Biochemist: The target is a DUF1934 domain-containing protein from Paenibacillus, possibly just one domain of it, and the binder is a 67-residue minibinder.

Target sequence: MATGTTVQLTVESRHDGETYVQQVEGSLYRKEGTVYLRYPETDEAMGRTMTTVKIVPMEVKIIRHGEVESDQMFMVGRKLPGTYRTPFTALSLETDTQRIEADIAENTGKLQLNYDLYVNGELAGNYTIKMNYQEV

Starting binder: DLEALMRELLEMLEEAEDKAKRPKLRKQADMILARAFFSHSSKDYKEVLKLYEKIQKKFNELEKEEQ

Backbone model:
């Protein structure tokens, strides 16, 4: 039941030349050298879904819990397994991460991920996620 | 392009009764859904999901009848 510090978070997602940006209030907390960001997804299509971003040196994990269940793990040079689940299907994902940039400071932080997504062993596309947070 | 994705899914319904093609059609539908979800476009994902669910129900019904 650890409570985090309130942050303003900007999440930008990009693929195929299209960009989606969401701005949301979320929570930041630190435990044993790990930074956690937690926020509700604002996109109506995602329903009531909470996203948790776990950041450690050289590794990021993104977990969604709610109407959408997913997890993805990111490490440069590793093709790592993940999942995406709805009431009708469960998909095996893989993320082949090309770049992780994390600049985590006391009051602000930024994270950038560049990766290829595979779905059931086949390439789905190349994606970029950028996150910026500022503690209030 | 949403229109192209939806056309692909509708074509799968037309081929659904072909038992030999069905495993490949399931994989193709899964790819389309994942691309829509990870594009983060709520309009595209919502519309694709509706049709995907219809297709999955059809596949399941056919497989049940074939048992």

Where do they meet?

Structural biologist: Mostly on the target's strands, which present Tyr20, Gln72, Tyr84, Val119 and Tyr127, with Ala45 and Met46 on a nearby helical stretch. The binder uses its second and third helices and the loop between them. Every structure and effect here is computed, not measured, and each outcome compares predictions for a variant and the current lead, initially the starting binder.

Biochemist: What does Leu49Lys do in the binder's third helix?

Structural biologist: Leu49 has no steady target contact, and the mutation is predicted to leave binding about the same. Lysine hydrogen-bonds to the target's Ala45 backbone and forms a salt bridge with Glu67. Contacts elsewhere come and go, perhaps cancelling any gain. The starting binder stays.

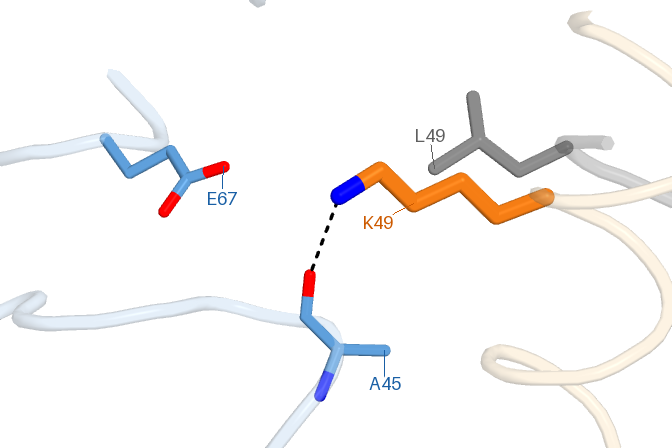
Leu49Lys near Ala45 and Glu67, with the old side chain gray, the new one orange and target residues blue. Throughout, dashed lines are the polar contacts of just the one model drawn; some don't hold up in repeat predictions, and the text doesn't count them.

Biochemist: And Ser41Asn, in the loop?

Structural biologist: Ser41 also lacks a steady partner. No real change in affinity is expected, so the mutation is not kept. Asparagine reaches the target's Tyr20, but that touch apparently adds little.

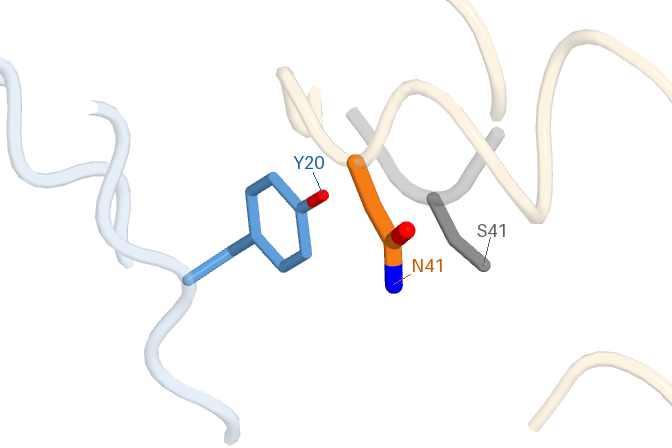
Ser41Asn beside the target's Tyr20.

Biochemist: What about Met31Val, in the second helix?

Structural biologist: Met31 rests against the target's Val119, Glu122 and Ala124. The variant is predicted to bind worse and is dropped. Valine meets the same residues, but being shorter and branched near the backbone, it probably fits them less snugly and suits a helix less well.

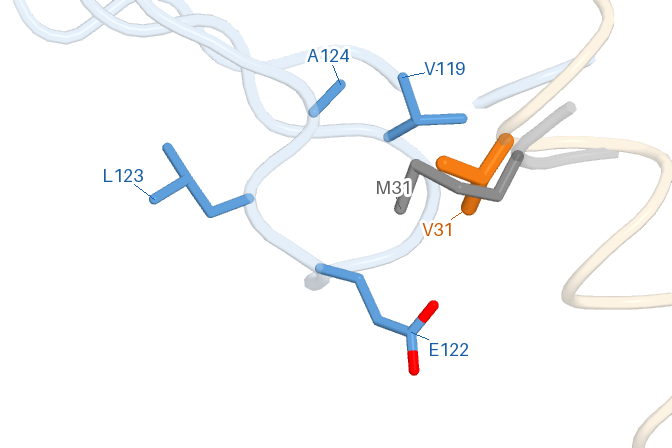
Met31Val with the target's Val119, Glu122 and Ala124.

Biochemist: How does Ser42Arg fare?

Structural biologist: Ser42, early in the third helix, touches the target's Asp43. Predicted binding hardly moves, so serine stays. Arginine contacts Asp43 and Met46, but no salt bridge appears despite the opposite charges, which may explain the indifference.

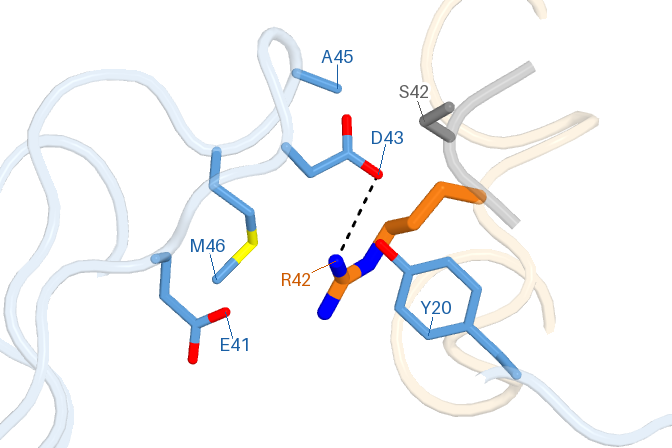
Ser42Arg near the target's Asp43 and Met46.

Biochemist: And Lys46Phe, further along that helix?

Structural biologist: The binder's Lys46 leans on the target's Ala45. Affinity is expected to stay much the same, and the current lead stands. Phenylalanine also lies against Ala45, suggesting that one large side chain does about as well as another.

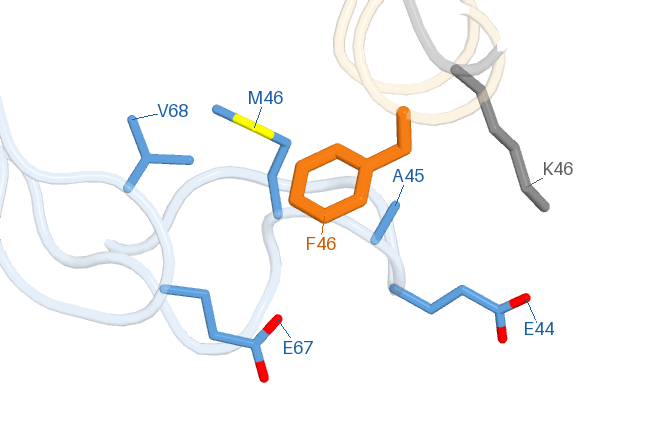
Lys46Phe beside the target's Ala45.

Biochemist: What happens with Asp30Ser?

Structural biologist: Asp30, in the second helix, sits against the target's Leu91. The mutation is predicted to impair binding and is discarded. The variant cannot be placed reliably on the target, so the cause is uncertain, though aspartate's reach or charge may matter.

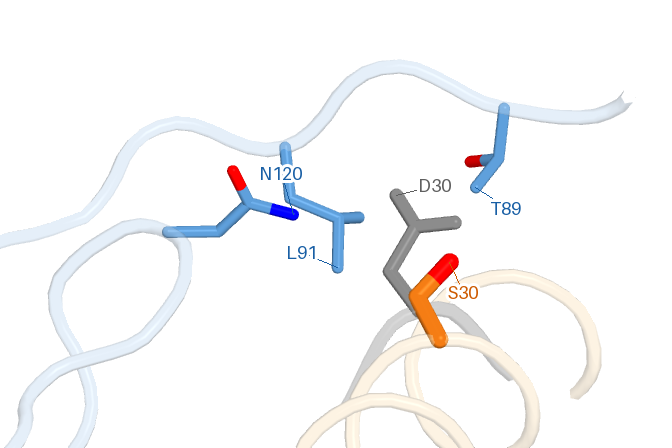
Asp30Ser with the target's Thr89, Leu91 and Asn120.

Biochemist: What does His40Asp do in the loop?

Structural biologist: His40 contacts the target's Ser13 and Tyr20. The variant is predicted to bind about equally well and is not adopted. Aspartate hydrogen-bonds to Ser13 but gives up Tyr20, which the binder's Ser41 now touches. It looks like an even trade.

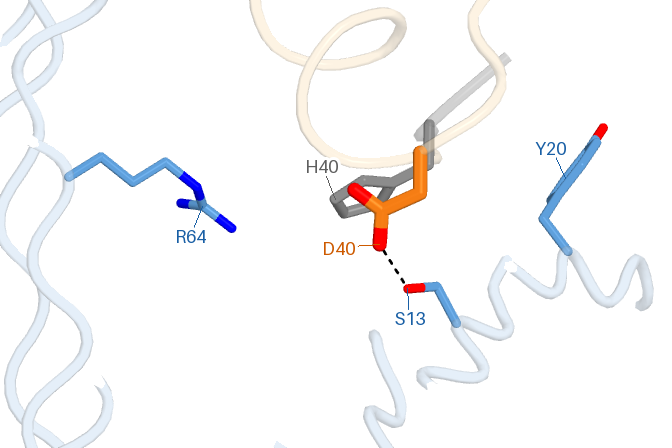
His40Asp near the target's Ser13 and Tyr20.

Biochemist: And Lys46Gly?

Structural biologist: This removes the side chain lying on the target's Ala45. It is predicted to improve binding and becomes the current lead. Glycine only grazes Ala45, so new contacts don't explain it. Since lysine and phenylalanine behave alike, shedding bulk may let the helix settle better, despite glycine's usual cost in helices.

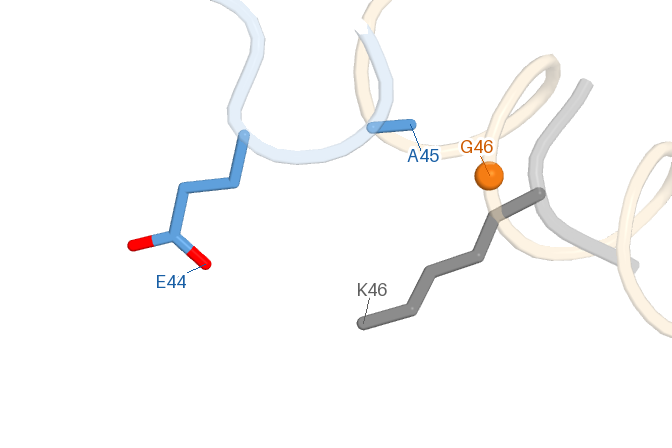
Lys46Gly beside the target's Glu44 and Ala45.

Biochemist: What about His40Gly on that background?

Structural biologist: Histidine still lies against the target's Ser13 and Tyr20. Replacing it is expected to enhance affinity, and the current lead now carries both glycines. Gly40 scarcely reaches either residue. I suspect it relieves crowding or allows a turn that histidine and aspartate make less easily.

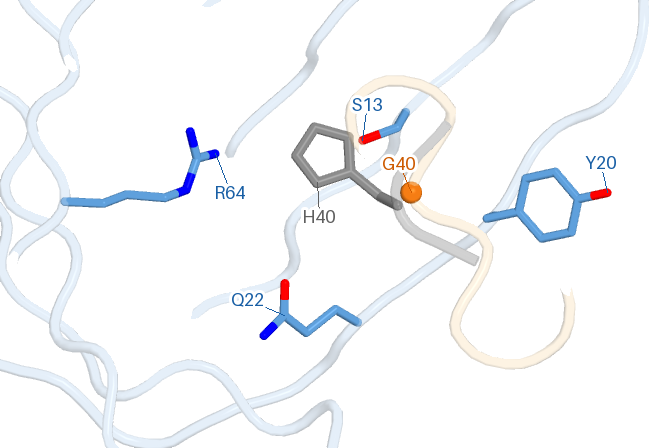
His40Gly with the target's Ser13, Tyr20 and Gln22.

Biochemist: How do Gly40Asn and Ser42His do together?

Structural biologist: Gly40 just brushes the target's Ser13 and Tyr20, while Ser42 touches Asp43. The pair is predicted to diminish binding and is set aside. Asn40 contacts Ser13, His42 keeps Asp43, and a salt bridge from the binder's Lys27 to the target's Glu122 disappears. Losing glycine could be the cost, but this trial cannot separate the mutations.

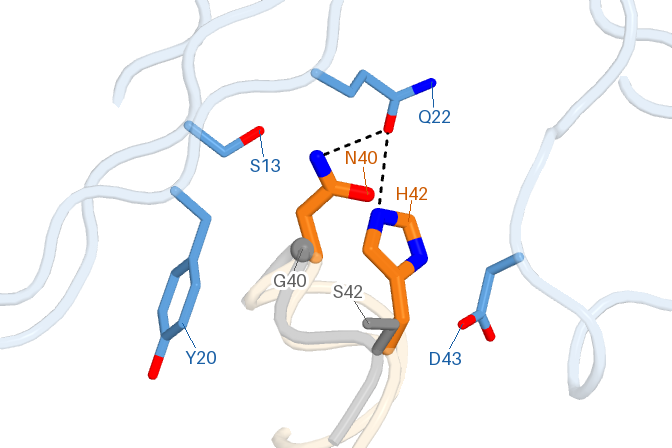
Gly40Asn and Ser42His near the target's Ser13, Tyr20 and Asp43.

Biochemist: And Ser39Lys, at the end of the second helix?

Structural biologist: Ser39 makes only glancing contact with the target's Ser13, Tyr20 and Tyr127. This variant is expected to be a weaker binder, so serine remains. Lysine lies against the target's His15 and Tyr20, yet a long, charged side chain may crowd this corner.

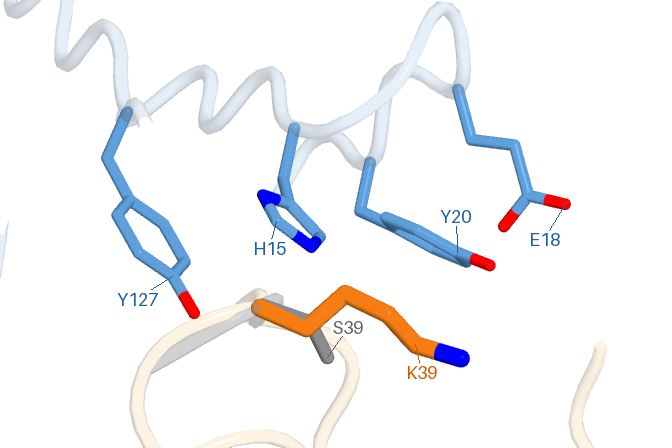
Ser39Lys with the target's His15, Tyr20 and Tyr127.

Biochemist: What does Phe38Leu do next door?

Structural biologist: Phe38 nestles among the target's Gln72, Tyr84, Leu93, Leu117 and Tyr127. The mutation is expected to reduce affinity and is not retained. Leucine keeps Gln72, Leu117 and Tyr127 but loses the others. It probably fills the space less well than a flat ring, and offers no polar group in compensation.

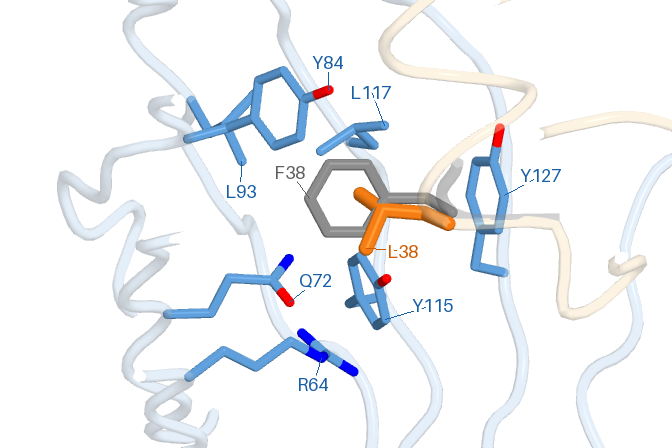
Phe38Leu among the target's Gln72, Tyr84, Leu93, Leu117 and Tyr127.

Biochemist: And Met31Ile?

Structural biologist: Met31 still covers the target's Val119, Glu122 and Ala124. Isoleucine is predicted to impair binding, so methionine stays. As with valine, the partners are unchanged. Both substitutes branch near the backbone, suggesting that methionine's slender, flexible shape matters beyond its hydrophobicity.

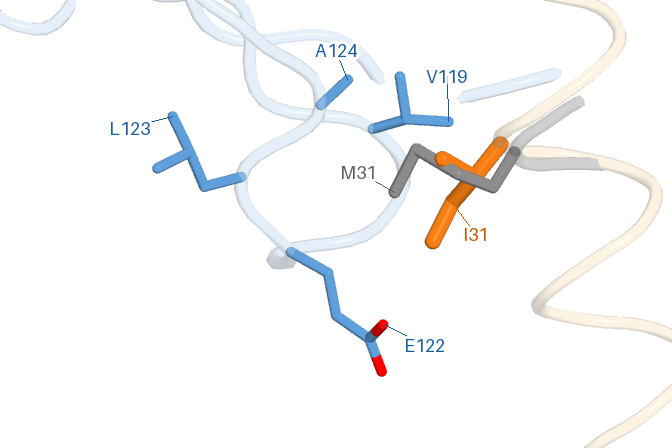
Met31Ile against the target's Val119, Glu122 and Ala124.

Biochemist: What about Tyr45Leu, in the third helix?

Structural biologist: The binder's Tyr45 rests on the target's Ala45 and Met46 and hydrogen-bonds to Tyr84. The variant is predicted to bind worse and goes no further. Leucine retains only Ala45. Without the ring and hydroxyl, it loses both packing and a polar link, and either could account for the decline.

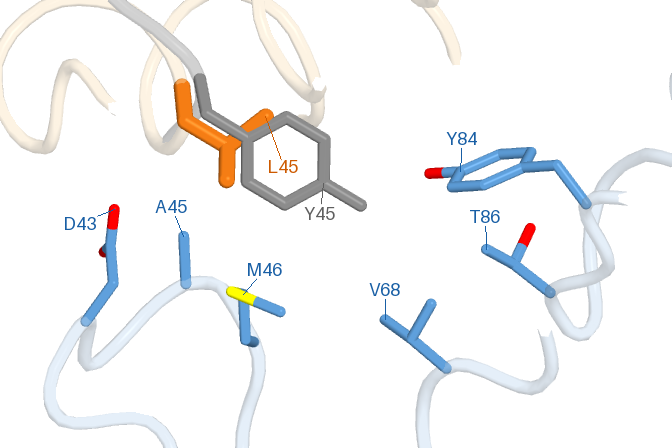
Tyr45Leu with the target's Ala45, Met46 and Tyr84.

Biochemist: How does Phe37Gln fare?

Structural biologist: Phe37, in the second helix, is surrounded by the target's Met46, Arg64, Val68 and Tyr84. The mutation is predicted to diminish binding sharply and is rejected. No dependable arrangement of the complex emerges, but a flexible, polar amide is presumably a poor substitute for a ring in this largely hydrophobic hollow.

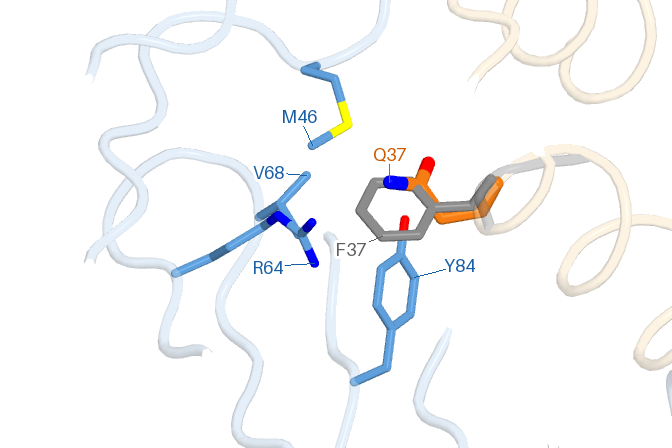
Phe37Gln among the target's Met46, Arg64, Val68 and Tyr84.

Biochemist: And Ser39Tyr with Gly40Ala?

Structural biologist: Both original residues skim the target's Ser13 and Tyr20, and Ser39 also skims Tyr127. This variant is expected to be a far weaker binder, leaving the current lead in place. Its position on the target is uncertain. Added bulk around the turn would fit the earlier trials here, though neither mutation can be singled out.

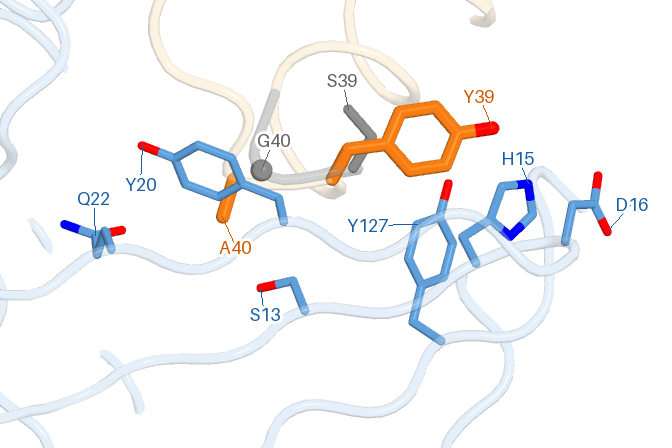
Ser39Tyr and Gly40Ala near the target's Ser13, Tyr20 and Tyr127.

Biochemist: What about Glu15Arg with Phe38His?

Structural biologist: Glu15, in the first helix, has no steady target contact, while Phe38 touches the target's Gln72, Tyr84, Leu93, Leu117 and Tyr127. Together the mutations are predicted to boost binding, and both enter the current lead.

Arg15 finds no steady partner either. His38 touches the same three residues leucine did, but also hydrogen-bonds to Gln72. Elsewhere, the binder's Asp30 gains a hydrogen bond to the target's Asn120, while Lys27 loses its salt bridge. A ring with polar nitrogens plausibly suits this partly polar pocket, but neither mutation appears alone, so the credit stays with the pair.

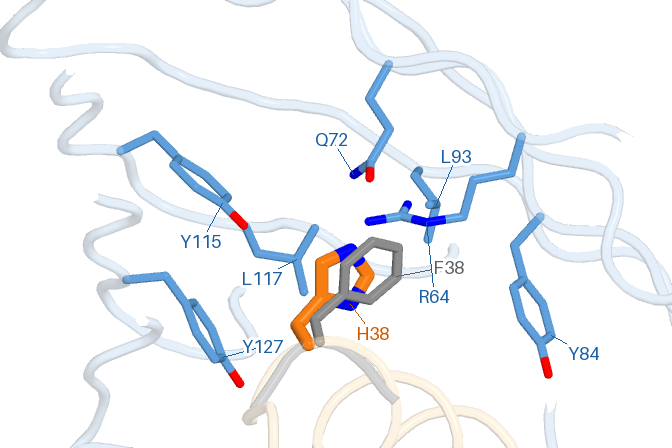
Phe38His with the target's Gln72, Leu117 and Tyr127.

Biochemist: And Met12Ala, in the first helix?

Structural biologist: Met12 makes no steady contact with the target. The mutation is predicted to impair binding severely and is not kept. Alanine has no steady partner either; His38 picks up the target's Tyr115, and Asp30 loses its bond to Asn120. Those shifts hardly explain so large an effect. Methionine may support the binder's own fold, holding the contacting helices in position.

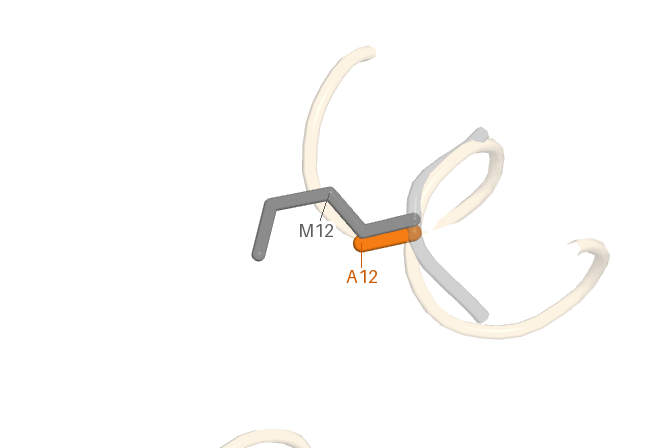
Met12Ala, with no target residue close enough to be drawn.

Biochemist: Which design comes out best overall?

Structural biologist: The one carrying Glu15Arg, Phe38His, His40Gly and Lys46Gly. It is expected to be a far stronger binder than the start, and its interface is predicted with confidence.

Final binder: DLEALMRELLEMLERAEDKAKRPKLRKQADMILARAFHSGSSKDYGEVLKLYEKIQKKFNELEKEEQ

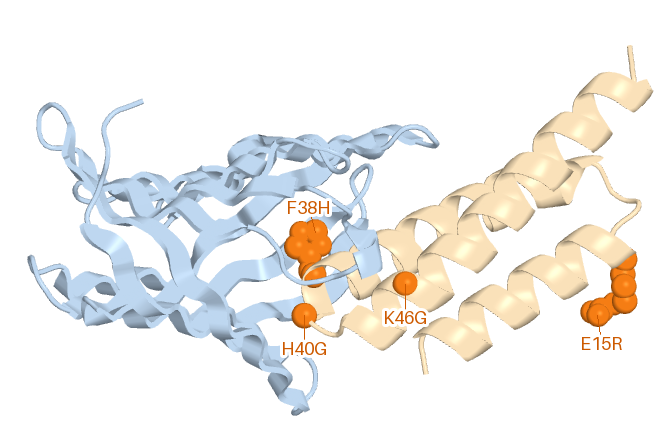
The whole final complex, with the target pale blue, the binder pale orange and side chains that differ from the start as orange spheres.

Biochemist: So what does this target want from a binder?

Structural biologist: The predictions favor a second helix with phenylalanine at 37 in the hydrophobic hollow, flexible methionine at 31 over the target's Val119 and Ala124, and aspartate at 30 by Leu91 and Asn120. Position 38 appears to want a ring, with histidine bonding to Gln72 in the best design, alongside the binder's Arg15. On the third helix, they favor tyrosine at 45, bonding to the target's Tyr84. The binder's Leu33, Ala34, Tyr52 and Glu53 also make contacts, but no trial varies them.

Elsewhere the predictions favor small residues: serine at 39 and glycine at 40 and 46. They argue against valine or isoleucine at 31, glutamine at 37, leucine at 38 or 45, bulk at 39 and 40, and trimming Met12. Extra contacts from positions 41, 42 and 49 bring no predicted gain, so a side chain needs to do more than simply reach the target.